A tryptophan flanked by acidic side chains marked the binding site on the target, a ricin B lectin domain-containing protein from Nocardioidaceae.

Target sequence, possibly a single domain: MVTTIVTAAGLIAGFATPASAATQTYKNQATGLCLEDTTTEPRTAACAGVSTQQWIVTAWNDGTRRFQNGKTGECLHAQLGTGTGVIFLRSLPCNDSEEQSWWIKRWADGTIRFQNEAYGWCIQDPYVGGLAECDSSTNQSWY

Starting minibinder, 92 residues: QGRRKQPITARELLEVIEEAARRVRRRSRRSRRAQRRSREVVQQFRRYIERHGDPINQALAVQIMDLIDTIEQPPELAEQALEALYRLIAAQ

Here is the predicted structure of the unmutated complex.
């Protein structure tokens, strides 16, 4: 462990320590479950240190980020349901769309909220398969 | 390209670092350490660009942006995050 790769363990309060320098994990503040992708639909599950719960992050030049799953290789995607107004959280082949672009808000306690650029709604748990209007609840906050 | 998303480049990230450093200097006028470190971070990242060019590893870019987010949060964490940012960049 050299200081250059400390990946902020102990030195960067408020950050989750990644399992590797290339990935991050996200644990819901309200439910204690980790964001996971196993097929085409993301879910939350008990945190287990597995690659389906590890995310490769790209920072876009407009300040948004994209989240690619370490196991499936697919990206978090907001998909508007035809005719319903429901916005589903999916995993789809990675692209540079607004549906796969997310604003990060960091709270004072170090947790973050993911707000979709295309629709302005946020990732939540329980019921992570659907986005919700953004609020400040622990349901929308992730370590 | 103005509307197309591209991975953030080192020059674009420098602009983000410079703005964060200016905010630290305004908010922490009484901290000599914060004044010095905020300037040093910018200088170190300019040296990074001189050594490595405009492309930047995305894991590094994300780490830098996460530290900048922490710098802009409550004061008790900002100085630690600034120090961590300086060390991260200096080691590259």

All structures were modelled, and all effects on binding were predicted from them rather than measured.

The binder's N-terminal loop ran along the target strand bearing that tryptophan, Trp60, and placed its Lys5 among the acidic groups. On the binder's third helix, Asp66 and Asp69 paired with the target's Arg65 and Arg106. Each step mutated the best design so far, called the template.

## Step 1: K5D

Think of K5D as a large predicted downgrade to binding. The binder's Lys5 had lain against target Trp60, Asp96 and Ser101, formed salt bridges with Asp62 and Glu117, and hydrogen-bonded to Thr64. Aspartate only grazed the site, and the pose shifted. A short, negative side chain probably suited this acidic patch poorly. The template was unchanged.

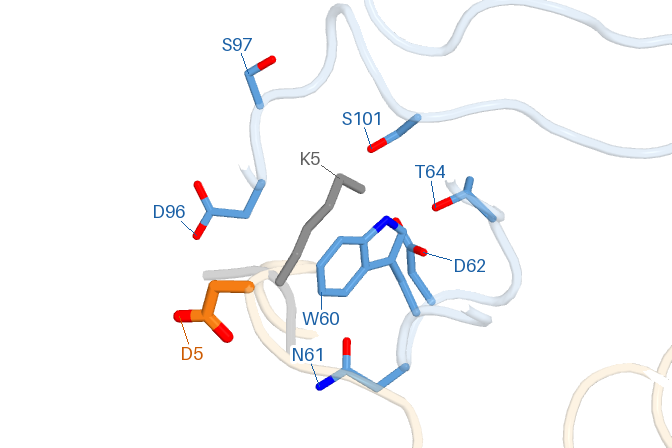
K5D, with the old side chain in gray, the new one in orange, and target residues including Trp60, Asp62 and Asp96 in blue. The close-ups each come from a single predicted structure, whose polar contacts are dashed; a bond that most other predictions lack is treated as absent in the text.

## Step 2: K5R and V62R

Together, K5R and V62R likely made a looser binder than the template, according to the prediction. Arg5 kept lysine's salt bridges and hydrogen-bonded to target Ser101 and the Asp96 backbone instead of Thr64. On the third helix, Arg62 retained valine's contact with target Val57 and bonded to Gln24 and the Ala21 backbone, while the binder's Asp66 lost its bond to Gln24. Neither mutation could be blamed alone, and both were dropped.

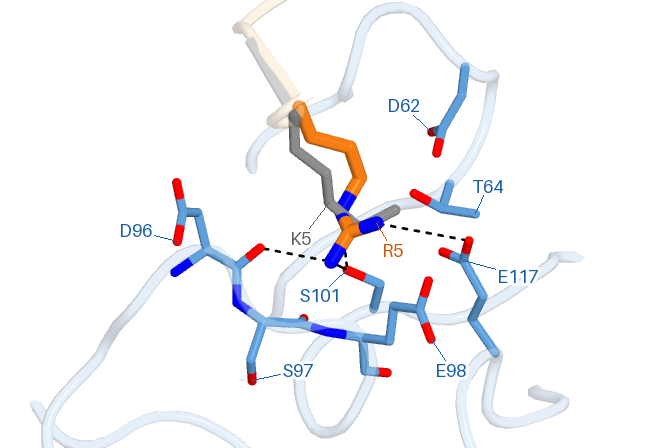
K5R beside target Asp62, Asp96, Ser101 and Glu117.

## Step 3: L67E

Scoring L67E suggested essentially unchanged binding. Leu67, on the binder's third helix, had rested against target Phe15, whereas glutamate found no lasting partner. That hydrophobic contact apparently contributed little. The template kept leucine.

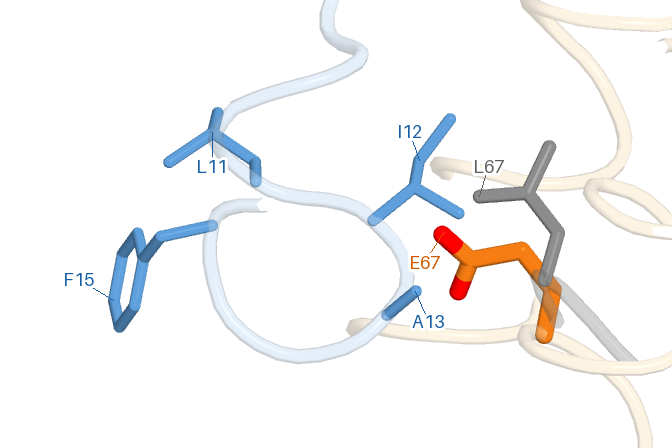
L67E near target Ile12 and Phe15.

## Step 4: D69W

Consider D69W, which was predicted to hurt binding. The binder's Asp69 had formed salt bridges with target Arg65 and Arg106. Tryptophan instead leaned on Arg106, Trp107 and Gly110 in a shifted pose. The added packing seemed a poor exchange for charge pairing, and aspartate stayed.

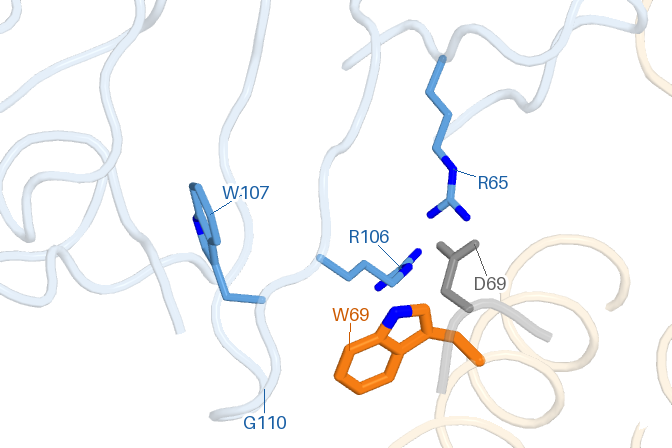
D69W with target Arg65, Arg106, Trp107 and Gly110.

## Step 5: M65A and L77Q

The pair M65A and L77Q amounted to a computed upgrade to binding. Met65, on the third helix, had pressed against target Ala59 and Arg65, while alanine only brushed Arg65. On the fourth helix, both leucine and glutamine at position 77 scarcely reached target Ala108. These contacts did not explain the gain, and neither mutation was tested alone. Both entered the template.

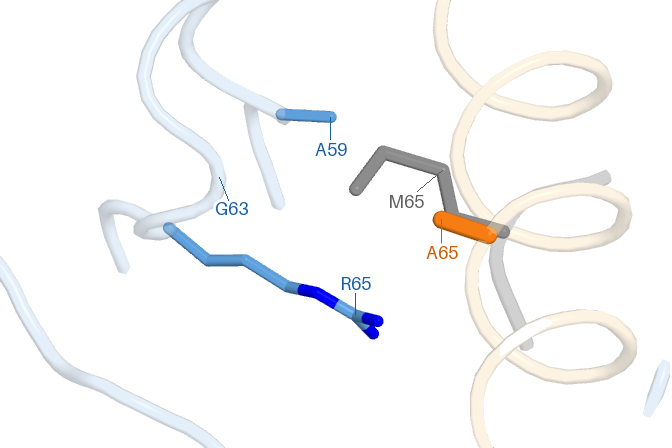
M65A beside target Ala59, Gly63 and Arg65.

## Step 6: K5A

K5A was expected to make a looser binder than the new template. Alanine still touched target Trp60 and Asp62, but the salt bridges to Asp62 and Glu117 and the hydrogen bond to Thor64 vanished. Lysine's long, charged side chain therefore seemed useful in itself, and it was retained.

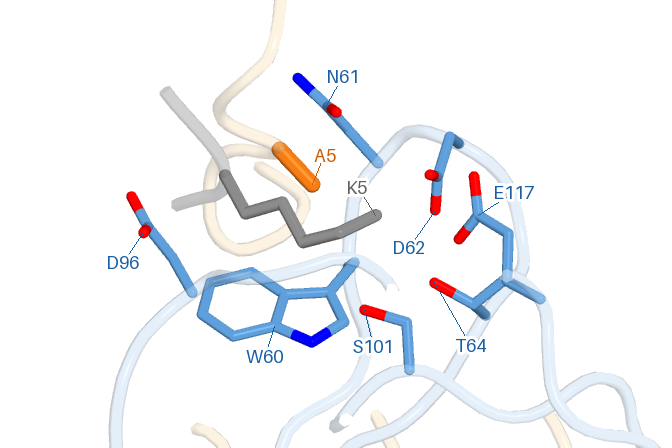
K5A with target Trp60, Asp62, Thr64 and Glu117.

## Step 7: K5R

Evaluating K5R alone suggested poorer binding. Arginine kept the salt bridge to target Asp62 and the bond to Thr64, and added hydrogen bonds to Ser101 and the Asp96 backbone, but no longer paired with Glu117. Positive charge was evidently not enough: lysine's compact ammonium group may have fitted better than a broad guanidinium group. The mutation was discarded.

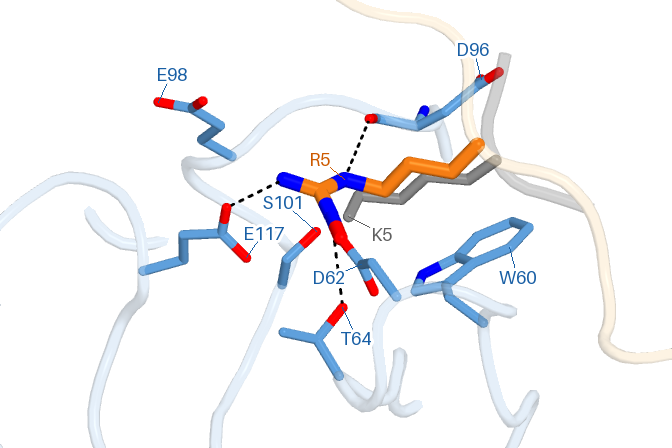
K5R among target Trp60, Asp62, Ser101 and Glu117.

## Step 8: Q58H

Take Q58H, which hurt binding in the model. Gln58, on the binder's third helix, had hydrogen-bonded to the backbone of target Ala59. Histidine merely skimmed Val57 and Thr58. Its ring may have sat awkwardly against this target strand, although the contacts did not establish a cause. Glutamine stayed.

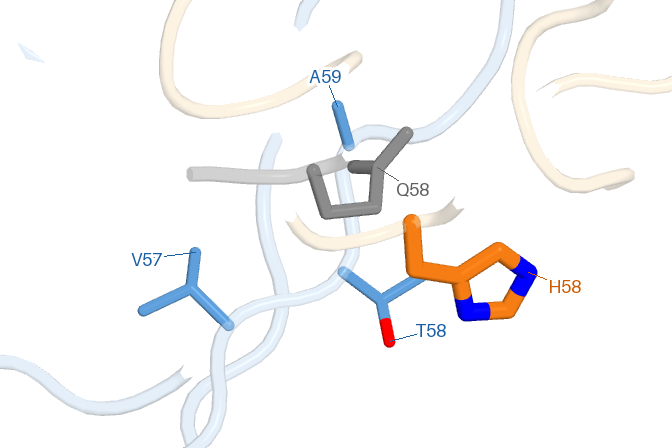
Q58H beside target Val57, Thr58 and Ala59.

## Step 9: Q58P

Think of Q58P as a roughly neutral mutation for predicted binding. Proline also gave up the bond to target Ala59, and made no persistent contact in return. That bond thus appeared dispensable, and its loss alone was unlikely to account for histidine's result. The template stood.

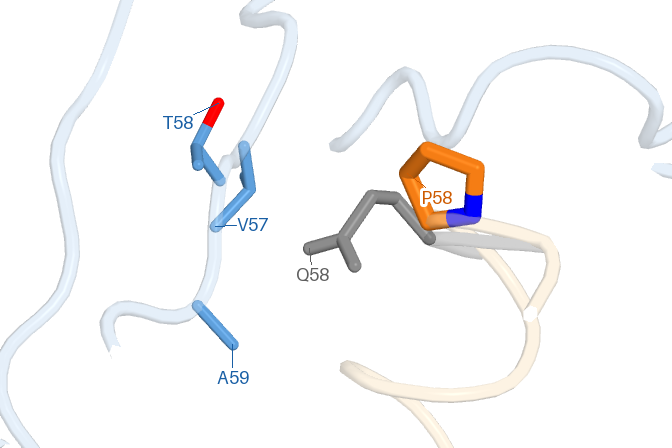
Q58P beside target Val57, Thr58 and Ala59.

## Step 10: K5Y and T70D

Combining K5Y with T70D was predicted to make a far looser binder. In the template, Lys5 occupied the acidic patch and Thr70, on the third helix, lightly touched target Arg106. The mutant could not be placed reliably on the target, so its contacts were unknown and neither mutation could be singled out. Both were dropped.

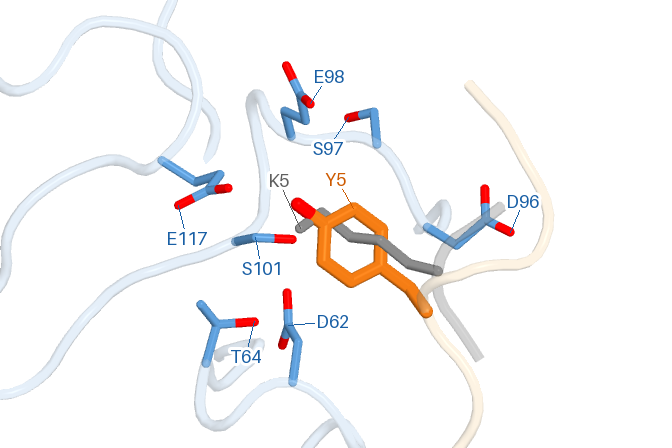
K5Y with target Asp62, Asp96, Glu98 and Glu117.

## Step 11: P74N

Scoring P74N suggested better binding. Pro74, in the loop after the binder's third helix, had lacked a stable partner. Asparagine hydrogen-bonded to the backbones of target Arg106 and Ala108 and nestled against Ala108. The pose shifted, with binder Gln73 gaining a bond to the target's Ile104 backbone and binder Val62 meeting target Thr58 and Ala59. An amide can both donate and accept hydrogen bonds, which plausibly suited this stretch of backbone. P74N joined the template.

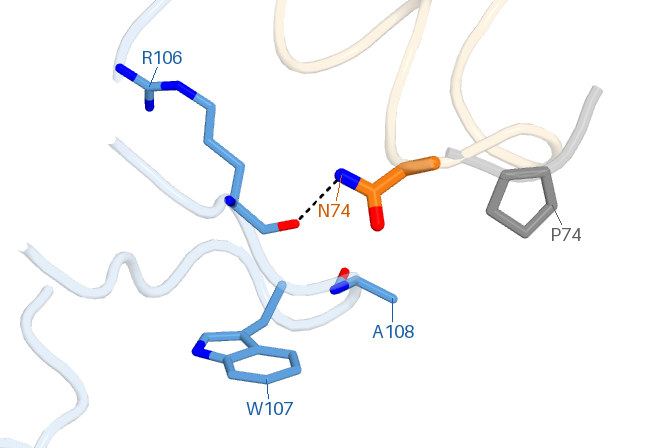
P74N near target Arg106, Trp107 and Ala108, with the old binder superimposed on the new pose.

## Step 12: Q6R

Now consider Q6R, which hardly changed computed binding. Gln6, in the binder's N-terminal loop, had bonded backbone to backbone with target Asn61. Arginine preserved that bond and added further contact with Asn61. The position probably worked mainly through its main chain, and glutamine remained.

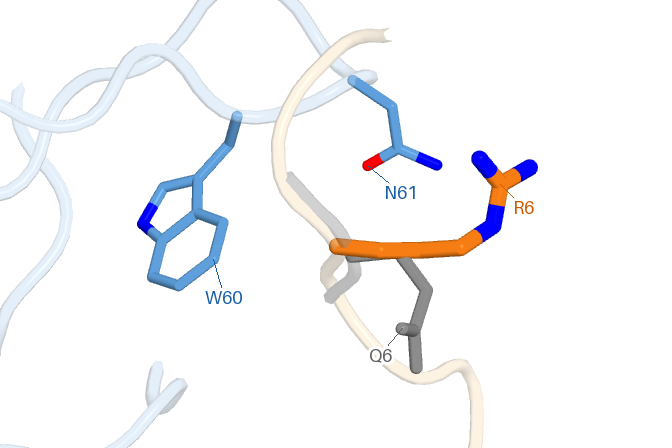
Q6R beside target Trp60 and Asn61.

## Step 13: T70I

T70I counted as a predicted upgrade to binding. Like threonine, isoleucine made only glancing contact with target Arg106, and the binder's Asn74 lost its bond to the target's Ala108 backbone. The contacts left the gain unexplained, though isoleucine's greater tendency to form helices may have contributed. T70I was carried forward.

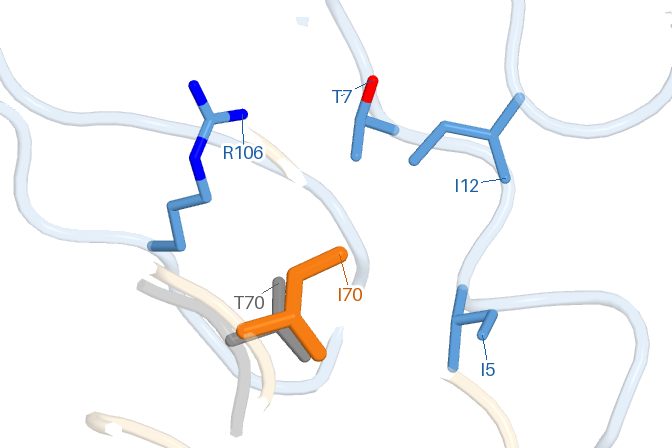
T70I with target Ile5, Thr7, Ile12 and Arg106.

## Step 14: Q73S

Relative to the template, Q73S was expected to make a much looser binder. Gln73, on the third helix, had hydrogen-bonded to the backbones of target Ile104 and Arg106, but serine hardly reached Arg106. The pose shifted: binder Asn74 traded its bond to target Arg106 for one to Ala108, and binder Gln77 lost its hold on Ala108. Glutamine's length probably anchored this whole network, so it was kept.

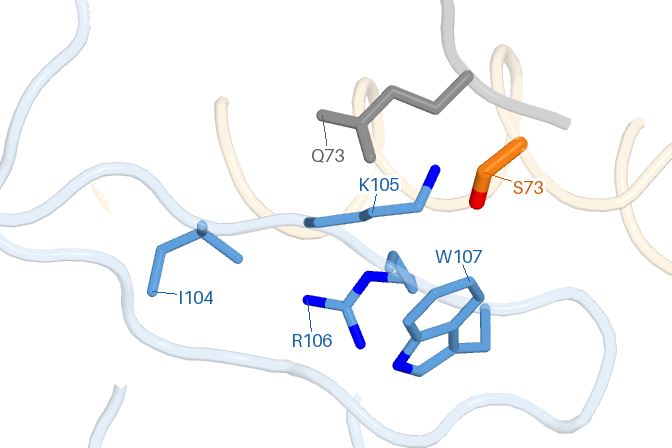
Q73S beside target Ile104, Lys105, Arg106 and Trp107.

## Step 15: K5E

The calculation for K5E suggested far poorer binding. Glutamate, like lysine, lay against target Trp60, Asp96 and Ser101, and even made new hydrogen bonds in a shifted pose. However, the salt bridges were gone, and its negative charge sat near target Asp62, Glu98 and Glu117. Packing apparently could not offset the reversed charge. Lysine stayed.

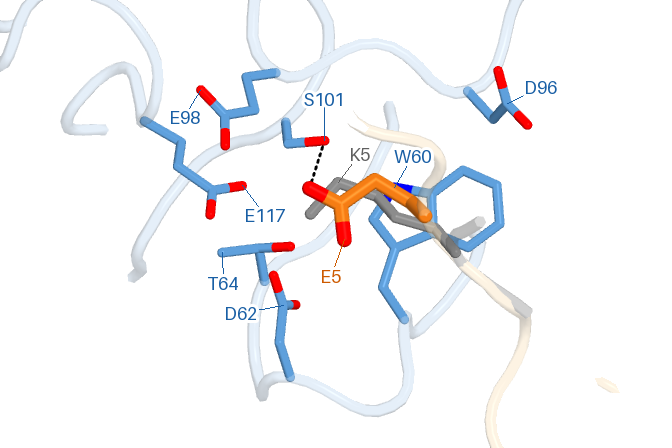
K5E among target Trp60, Asp62, Glu98 and Glu117.

## Step 16: A84S

Turn to A84S, which left modelled binding about the same. Ala84, on the binder's fourth helix, had grazed target Ile12 and Phe15, and serine touched Ala9 and Ile12 just as lightly. The position seemed too peripheral for so small a change to matter, and alanine was retained.

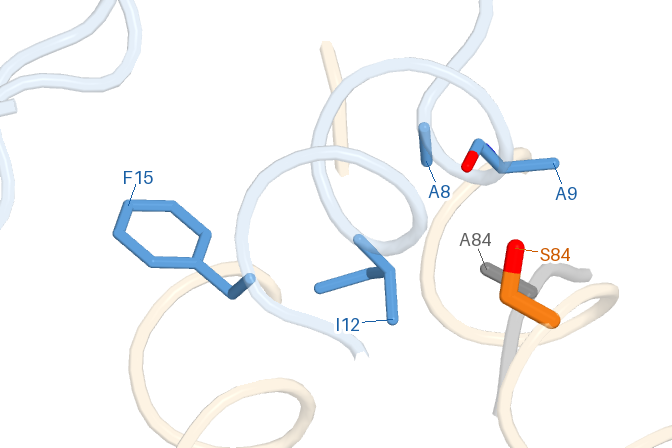
A84S near target Ala9, Ile12 and Phe15.

## The resulting design

The best design carried M65A, T70I, P74N and L77Q. It was predicted to bind far better than the starting design, with a confidently modelled interface.

Final sequence: QGRRKQPITARELLEVIEEAARRVRRRSRRSRRAQRRSREVVQQFRRYIERHGDPINQALAVQIADLIDIIEQNPEQAEQALEALYRLIAAQ

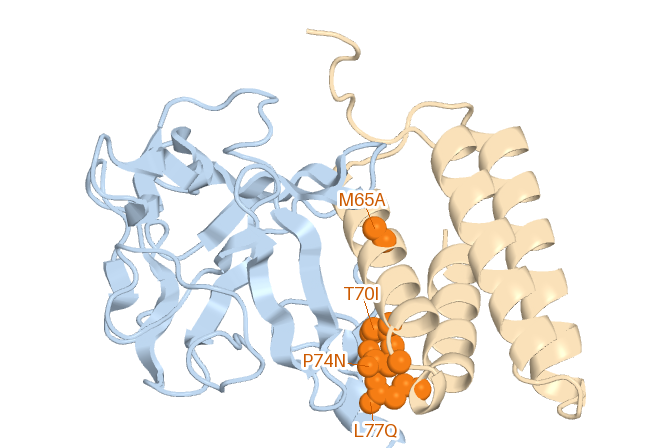
The final complex, with the target in pale blue, the binder in pale orange and the mutated side chains as orange spheres.

The predictions favored lysine at binder position 5, lying against target Trp60 and pairing with Asp62 and Glu117. Beside it, binder residues 6 and 8 held target Asn61 and Ala59 through backbone bonds. On the third helix, Val62 covered target residues 57 to 59, and Asp66 and Asp69 met target Arg65 and Arg106. Amide side chains were favored at binder positions 73 and 74, where they reached the target backbone at Ile104 and Arg106. The binder's Ile70, and its Ala65 together with Gln77, were preferred for less clear reasons.

The changes to avoid, by these predictions, were an acidic residue at binder position 5 or a short serine at 73, and less severely alanine or arginine at 5, histidine at 58, and tryptophan in place of the aspartate at 69.